# Reshaping a nanobody against a TfoX N-terminal domain

The starting design is a 123-residue nanobody that lays its CDR2 and CDR3 loops across the strands and neighbouring loops of a bacterial TfoX N-terminal domain-containing protein. Nothing here is measured in a lab: both the structures and the effects of changes are computed predictions.

Target: MPVDSFLPFVLERLATLPELRSKRMFGGYGLYSGKVFFGIVFDGRLYFKTHPATLAGYLDRHAEVFAPSEKQVLQNYREVPVEILEDADSLVIWAKAAVQS

Starting nanobody: QVQLVESGGGLVQAGGSLRLSCAASGSSFSSAALGWYRQAPGKERELVAAITPDGRTYYADSVKGRFTISRDNAKNTVYLQMNSLKPEDTAVYYCNFNSNIWALFSGGAYGYWGKGTPVTVSS

In silico complex, binder last:
């Protein structure tokens, strides 16, 4: 998916989240549901906040941690696996889990 | 370990200005991301401003155009210049020192916190 189209694609699939917003920042976009920051779009990839109950699902699918540089690793954010990204129902379920963590 | 001491808070009339300072002790200030948060009574703590090691900034919509974050790496200090203050700016203000600018948007996770400095804006 071209980088210019990726954010709109993500937002369309997540449109059922309450008060979904995006905000441009630091070379990417932050994703909010109301006041809850739960996701990052960066360099054409989507990352969700993880917590202990959701982490195994990411690890089982070899999801990489969000690391925009070698020195800037955000351990509680992992790339959304392609099979989840491409299934709208799964993507919404995983996003809601990130919001509630 | 990093220790943070905020100062510059106090009582000010609406329309006035205050400059907050947060002095950091320890190493790595020049490579750190810094943020200012505030917490009003009965409200959740919110990020109001952030600054990267290379000086790029973020402001919450409620303070954009009125507040300015800056840093002085020689003094290991981050500042918040607060102009055109309103009663709704009344809060305890905290600084956060973090290795990662993006962590500031996740509530300052894995960072160091100051004890806070109270600001009261009277009408």

Numbering runs sequentially along each chain, without an antibody scheme. The nanobody's Thr52, Arg56 and Tyr58 in CDR2, and Ile101, Trp102 and Phe105 in CDR3, gather around the target's Phe26. Trp102 also reaches a hydrophobic patch that includes the target's Phe37, Ile40, Phe42 and Phe66. At the edges, framework Asp61 forms a salt bridge with the target's Lys23, and CDR3's Ser106 hydrogen bonds to the target's Tyr77.

Each round alters the reference, meaning the best design so far, and is compared with it. Changed residues are always the nanobody's, and the residues they touch are the target's.

## CDR2 and the flank of CDR3

Round 1 changes tyrosine 58 to tryptophan and tyrosine 110 to valine. Tyr58 rests against Lys23 and Phe26, while Tyr110, in CDR3, only grazes Asn76. Predicted binding is essentially unchanged, so the reference stays. Trp58 adds contact with Met25, Val110 has no lasting partner, and the nanobody's Glu46 gains a salt bridge to the target's Lys35. Extra contacts need not mean a better design.

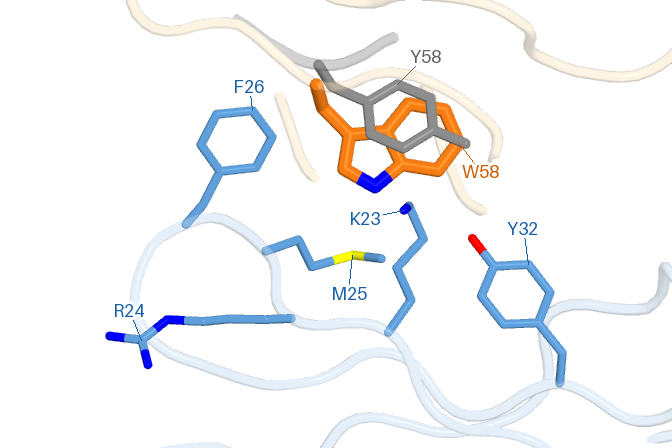
Tyrosine 58 to tryptophan near the target's Lys23, Met25 and Phe26, with the old side chain gray, the new one orange and target residues blue. Dashes in these pictures mark polar contacts in a single prediction; the text follows the consensus of the predictions, so the two can differ.

Round 2 changes threonine 52 to serine and serine 106 to methionine, altering a contact with Phe26 and the hydrogen bond to Tyr77. The variant ranks far lower, and the model cannot place it reliably. Methionine may be too bulky and nonpolar for its site, though the two changes are not separated.

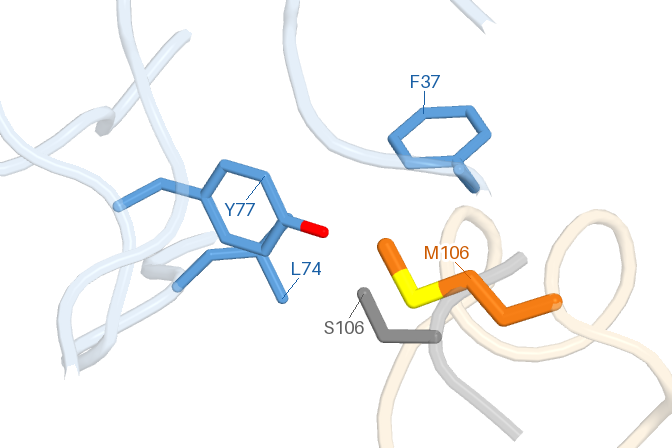
Serine 106 to methionine beside the target's Phe37, Leu74 and Tyr77.

## The hydrophobic patch under CDR3

Round 3 changes tyrosine 58 to glutamine, isoleucine 101 to phenylalanine and tryptophan 102 to leucine. All three old residues touch Phe26, and Trp102 spans the patch beyond. Predicted affinity falls steeply, and no convincing complex forms. Leucine is hydrophobic, but probably cannot cover what a broad, flat ring does.

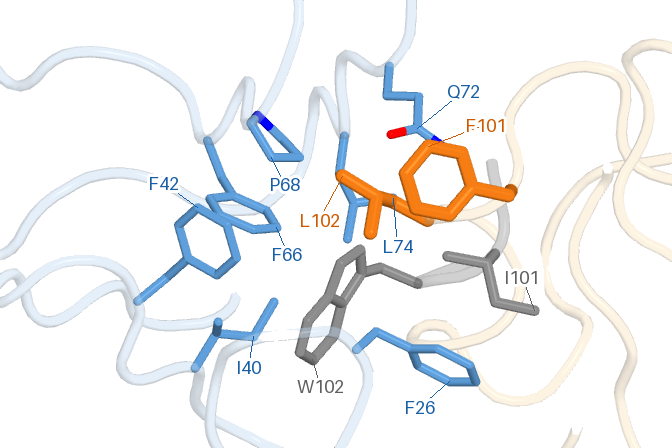
Tryptophan 102 to leucine and isoleucine 101 to phenylalanine, overlaid on the earlier pose near the target's Phe26, Ile40, Phe42 and Phe66.

Round 4 changes tyrosine 59 to phenylalanine, where CDR2 brushes Lys23, and the patch-filling tryptophan 102 to serine. The predicted effect is strongly negative, with no dependable pose. The likelier cause is serine, which is small and polar and would leave the patch uncovered.

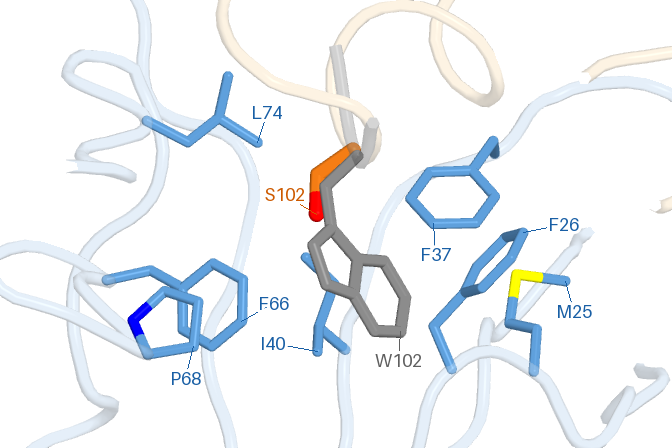
Tryptophan 102 to serine, overlaid on the earlier pose among the target's Met25, Phe26, Phe37, Ile40 and Phe66.

Round 5 changes isoleucine 101 to serine, alanine 103 to leucine and tyrosine 110 to glutamine. Ile101 lies against Phe26, while the other two skim Leu74 and Asn76, respectively. This design ranks lower and its placement is uncertain. Losing nonpolar contact at 101 is one plausible explanation.

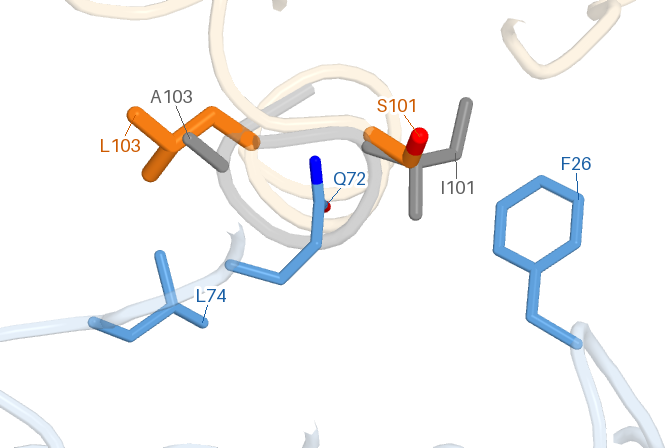
Isoleucine 101 to serine and alanine 103 to leucine near the target's Phe26, Gln72 and Leu74.

Round 6 changes threonine 57 to isoleucine, tryptophan 102 to tyrosine and alanine 103 to isoleucine. On either side of the deeply engaged Trp102, Thr57 lightly touches Phe26 and Ala103 lightly touches Leu74. The ranking holds about level, and the reference stays. Tyr102 keeps Met25, Phe26 and Phe66, shifts toward Pro68, Gln72 and Leu74, and hydrogen bonds to the backbone of Phe26. Ile103 settles against Leu74, Ile57 stays peripheral, and Asp61 loses its salt bridge. Another aromatic ring can apparently serve at 102, at least in this company.

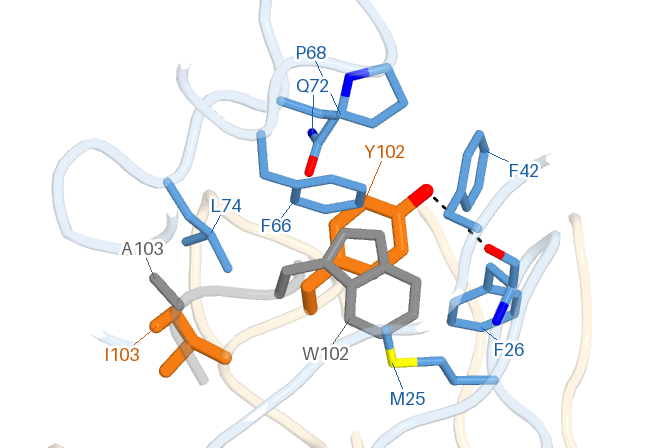
Tryptophan 102 to tyrosine and alanine 103 to isoleucine near the target's Phe26, Phe66, Pro68 and Leu74.

## The polar rim and the Phe26 loop

Round 7 changes tyrosine 59 to valine and serine 106 to aspartate. Tyr59 hardly reaches Lys23, and Ser106 bonds to Tyr77. Predicted binding is stronger, and this becomes the reference. Asp106 forms a salt bridge with Lys49, hydrogen bonds to Asn76 and rests against Tyr77, while Val59 makes no consistent contact. A short acidic side chain plausibly suits this polar rim, although Val59 may contribute indirectly.

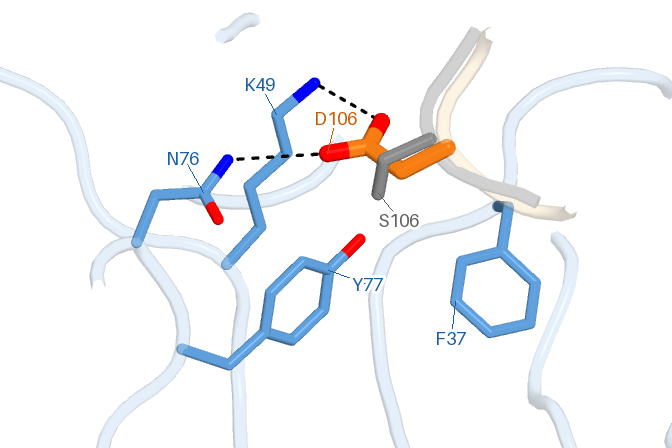
Serine 106 to aspartate beside the target's Lys49, Asn76 and Tyr77.

Round 8 changes threonine 52 to isoleucine, phenylalanine 105 to aspartate and aspartate 106 to asparagine. Thr52 touches Phe26, Phe105 covers Met25, Phe26 and Phe37, and Asp106 pairs with Lys49. The design ranks much lower and finds no settled position. Burying a charge at 105 against nonpolar side chains is the most likely cost.

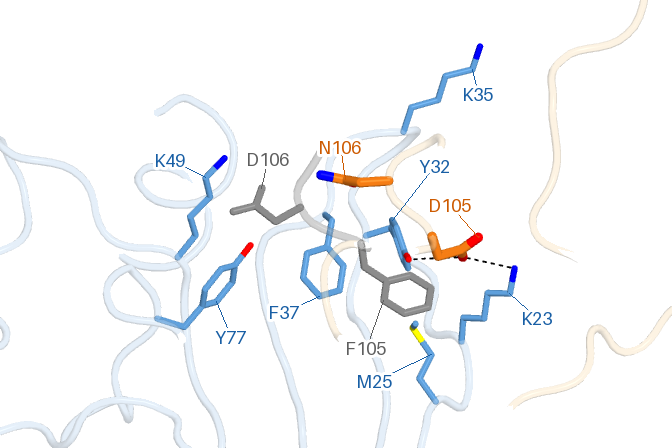
Phenylalanine 105 to aspartate and aspartate 106 to asparagine near the target's Met25, Phe37, Lys49 and Tyr77.

Round 9 makes a single change, isoleucine 101 to valine, at a contact with Phe26. Predicted affinity rises, and Val101 joins Val59 and Asp106 in the reference. Valine touches the same partner, so the contacts do not explain the gain. A slightly smaller branched side chain may simply fit more easily.

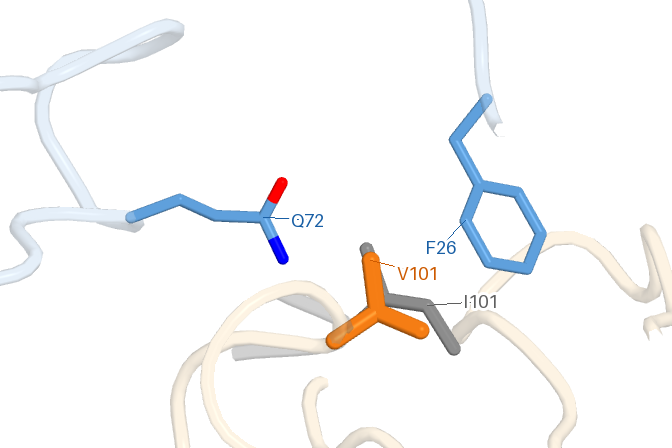
Isoleucine 101 to valine near the target's Phe26 and Gln72.

## The surface around the target's Met25

Round 10 changes phenylalanine 105 to tyrosine, adding a hydroxyl to the ring that covers Met25, Phe26 and Phe37. The predicted effect is negative. Tyr105 keeps all three partners, so the contacts offer no clear reason. In this setting the hydroxyl may be awkward to accommodate.

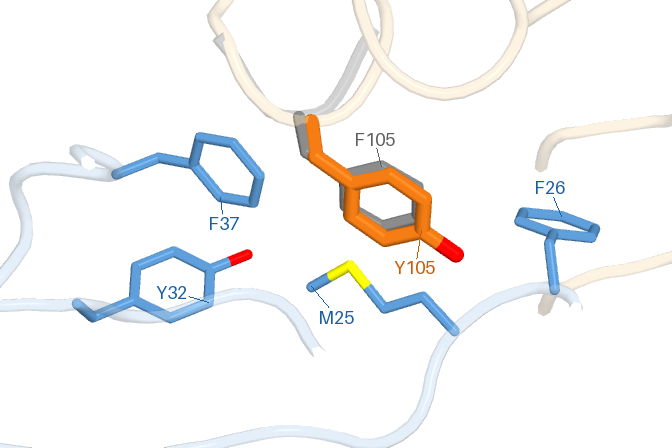
Phenylalanine 105 to tyrosine among the target's Met25, Phe26, Tyr32 and Phe37.

Round 11 changes threonine 52 to serine, arginine 56 to serine and tyrosine 58 to asparagine. All three touch Phe26, and Tyr58 also meets Lys23. Predicted affinity hardly moves, and none is kept. The smaller residues still reach Phe26, and Val59's backbone gains a hydrogen bond to Lys23, while CDR3 loses a few contacts. CDR2 seems not to need bulk here. That Ser52 is tolerated also points toward Met106 as the trouble in round 2.

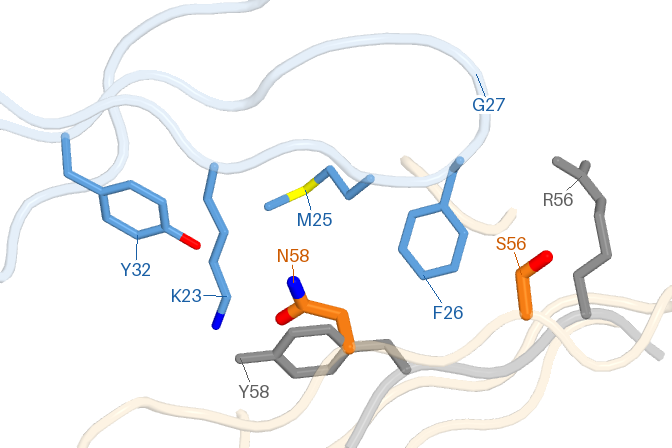
Tyrosine 58 to asparagine and arginine 56 to serine near the target's Lys23, Met25 and Phe26.

Round 12 changes phenylalanine 105 to glycine, removing the side chain that sits on Met25, Phe26 and Phe37. Predicted binding is weaker. Gly105 makes a backbone hydrogen bond to Tyr32, but Asp61 loses its salt bridge and Asp106 its packing against Lys49. The new bond probably cannot replace the lost hydrophobic cover.

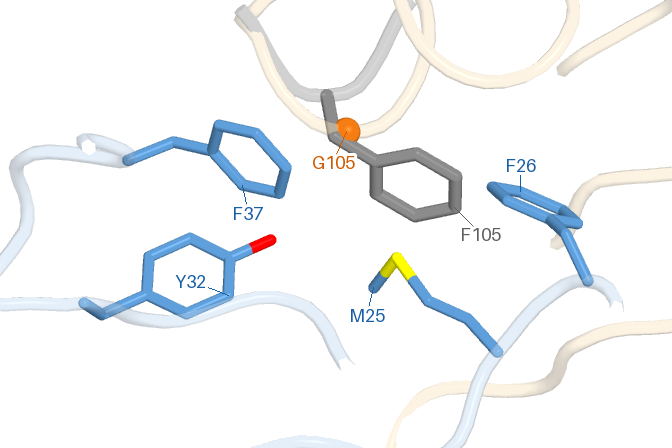
Phenylalanine 105 to glycine near the target's Met25, Phe26, Tyr32 and Phe37.

Round 13 changes phenylalanine 105 to valine, aspartate 106 to asparagine and tyrosine 110 to phenylalanine. These face the Met25 surface, the Lys49 and Tyr77 rim, and the edge of Asn76, respectively. The variant ranks about even with the reference, which stays. Val105 retains all three nonpolar partners, Asn106 bonds to Tyr77 without a salt bridge, and Phe110 has no regular contact. Neither a ring at 105 nor a charge at 106 appears essential.

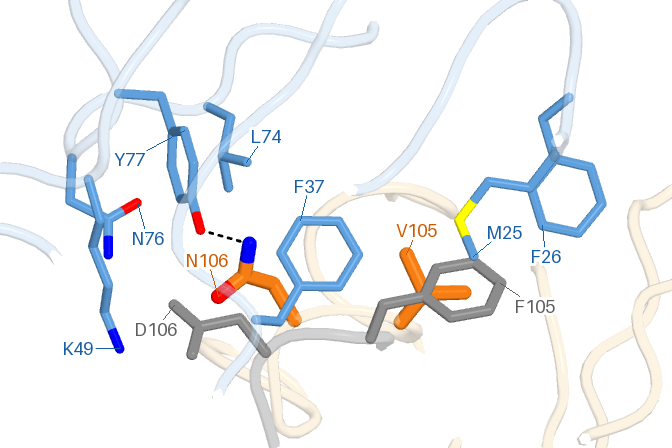
Aspartate 106 to asparagine and phenylalanine 105 to valine near the target's Met25, Phe37, Lys49 and Tyr77.

## The Gln72 loop and its surroundings

Round 14 changes asparagine 100 to phenylalanine and phenylalanine 105 to tyrosine. Asn100, in CDR3, rests on Gln72 and hydrogen bonds to its backbone, while Phe105 covers the Met25 surface. Predicted affinity falls sharply, leaving no trustworthy pose. Phenylalanine cannot make that side-chain hydrogen bond, which may compound the cost of Tyr105 in this background.

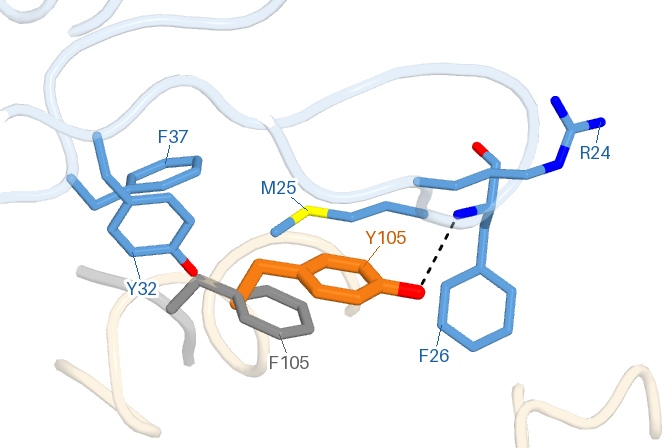
Phenylalanine 105 to tyrosine near the target's Met25, Phe26, Tyr32 and Phe37.

Round 15 changes serine 99 to proline and phenylalanine 105 to arginine. Ser99 just brushes Lys71 and Gln72, and Phe105 lies on Met25, Phe26 and Phe37. The design ranks far lower and cannot be placed with confidence. Arginine brings charge to a nonpolar surface, and proline may distort CDR3. Either could be responsible.

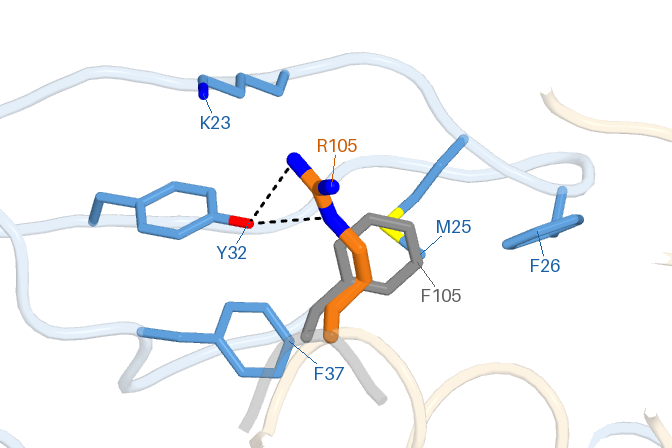
Phenylalanine 105 to arginine near the target's Lys23, Met25, Phe26 and Phe37.

Round 16 changes arginine 56 to isoleucine, aspartate 106 to tyrosine and tyrosine 110 to isoleucine. Arg56 touches Phe26, Asp106 engages Lys49 and Tyr77, and Tyr110 grazes Asn76. Predicted binding is much weaker, with no reliable arrangement. As with methionine, a large residue at 106 may crowd the rim.

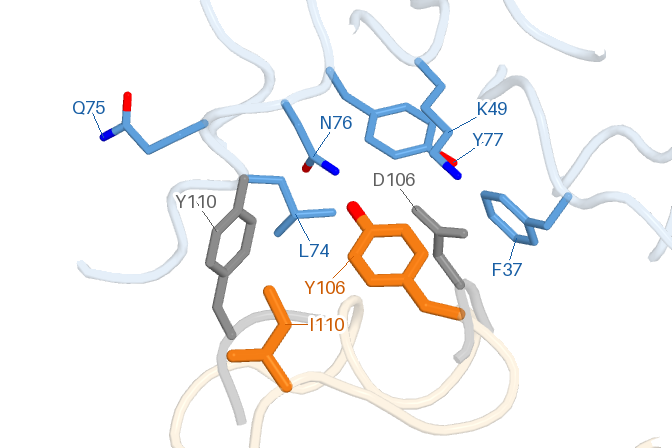
Aspartate 106 to tyrosine and tyrosine 110 to isoleucine near the target's Lys49, Asn76 and Tyr77.

Round 17 changes threonine 52 to valine, valine 101 to proline and tyrosine 110 to leucine. The first two touch Phe26, and the third skims Asn76. The predicted effect is large and negative. Val52 and Pro101 still meet Phe26, Pro101 adds Gln72, and Leu110 has no stable partner, so the contacts leave the drop unexplained. Proline may strain the backbone next to Trp102.

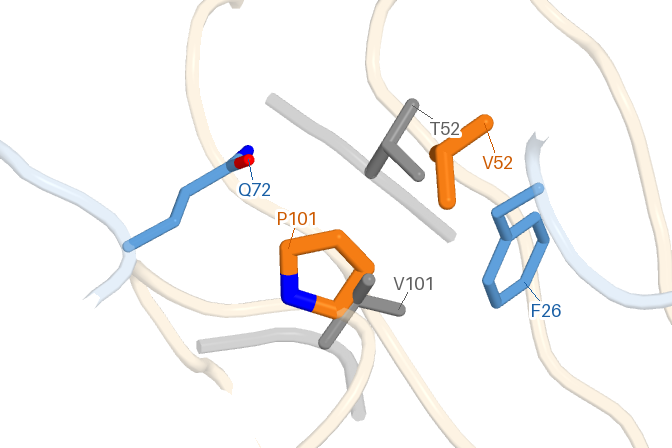
Valine 101 to proline and threonine 52 to valine near the target's Phe26 and Gln72.

Round 18 changes tyrosine 58 to asparagine, asparagine 100 to phenylalanine and phenylalanine 105 to tyrosine. The old residues touch Lys23 and Phe26, the Gln72 loop, and the Met25 surface, respectively. The combination ranks higher and becomes the reference.

Asn58 hydrogen bonds to Lys23, as does Val59's backbone, and Asp61 gains a salt bridge to Arg21. Phe100 lies against Pro68, Gln72 and Val73, Tyr105 keeps the same three partners as Phe105, and Trp102 gives up some contacts, including Phe42. Only Asn58 distinguishes this design from round 14, yet it brought no gain in round 11's combination. The changes appear interdependent, perhaps because a smaller residue at 58 lets the nanobody settle differently.

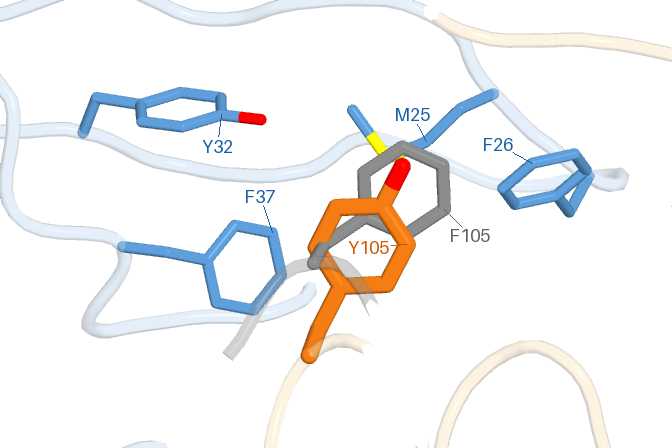
Phenylalanine 105 to tyrosine beside the target's Met25, Phe26, Tyr32 and Phe37.

Round 19 changes phenylalanine 100 to asparagine, tryptophan 102 to glutamate and tyrosine 105 to leucine. Phe100 rests on the Gln72 loop, and the other two cover the hydrophobic surface around Phe26 and Phe37. Predicted affinity falls a long way, and no credible pose emerges. Glutamate in the hydrophobic patch is the leading suspect, though three rings disappear at once.

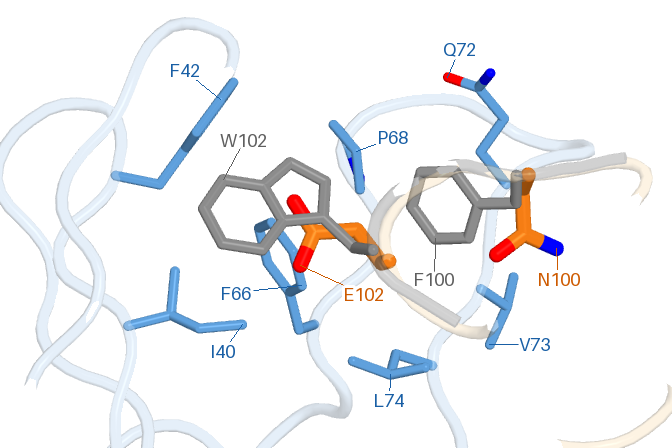
Tryptophan 102 to glutamate and phenylalanine 100 to asparagine, overlaid on the earlier pose near the target's Ile40, Phe66, Pro68 and Gln72.

## The whole interface

The best design comes from round 18 and carries Asn58, Val59, Phe100, Val101, Tyr105 and Asp106. It ranks far higher than the start, although its predicted interface is only moderately confident.

Final nanobody: QVQLVESGGGLVQAGGSLRLSCAASGSSFSSAALGWYRQAPGKERELVAAITPDGRTNVADSVKGRFTISRDNAKNTVYLQMNSLKPEDTAVYYCNFNSFVWALYDGGAYGYWGKGTPVTVSS

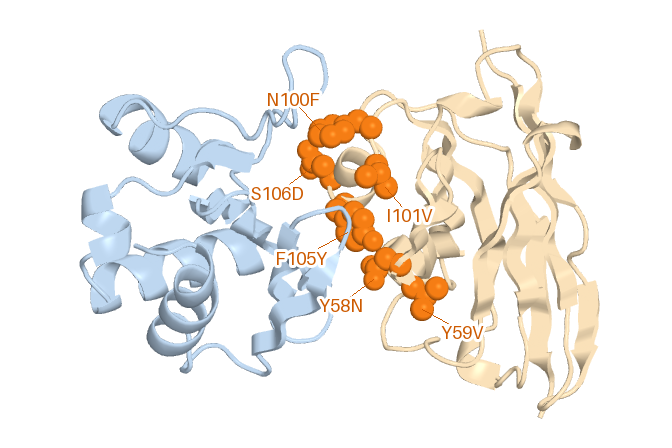
The final complex, with the target pale blue, the nanobody pale orange and side chains that differ from the start as orange spheres.

The predictions favor a hydrophobic core around the target's Met25, Phe26 and Phe37. Nanobody position 102 does best with an aromatic ring, with tryptophan reaching the target's Ile40 and Phe66. Position 101 favors valine over isoleucine. Position 105 suits an uncharged side chain with nonpolar surface, such as phenylalanine or valine. Tyr105 and Phe100 are favored only together with Asn58.

At the edges, the predictions favor compact polar residues: Asn58 and Asp61 toward the target's Lys23 and Arg21, and Asp106 toward its Asn76 and Tyr77. The salt bridge to Lys49 is absent from the final model, so size and hydrogen bonding at 106 may matter more than charge.

The predictions argue against glycine at 105 and, on evidence from combined changes, against non-aromatic residues at 102, charge at 105, bulk at 106, and proline at 99 or 101.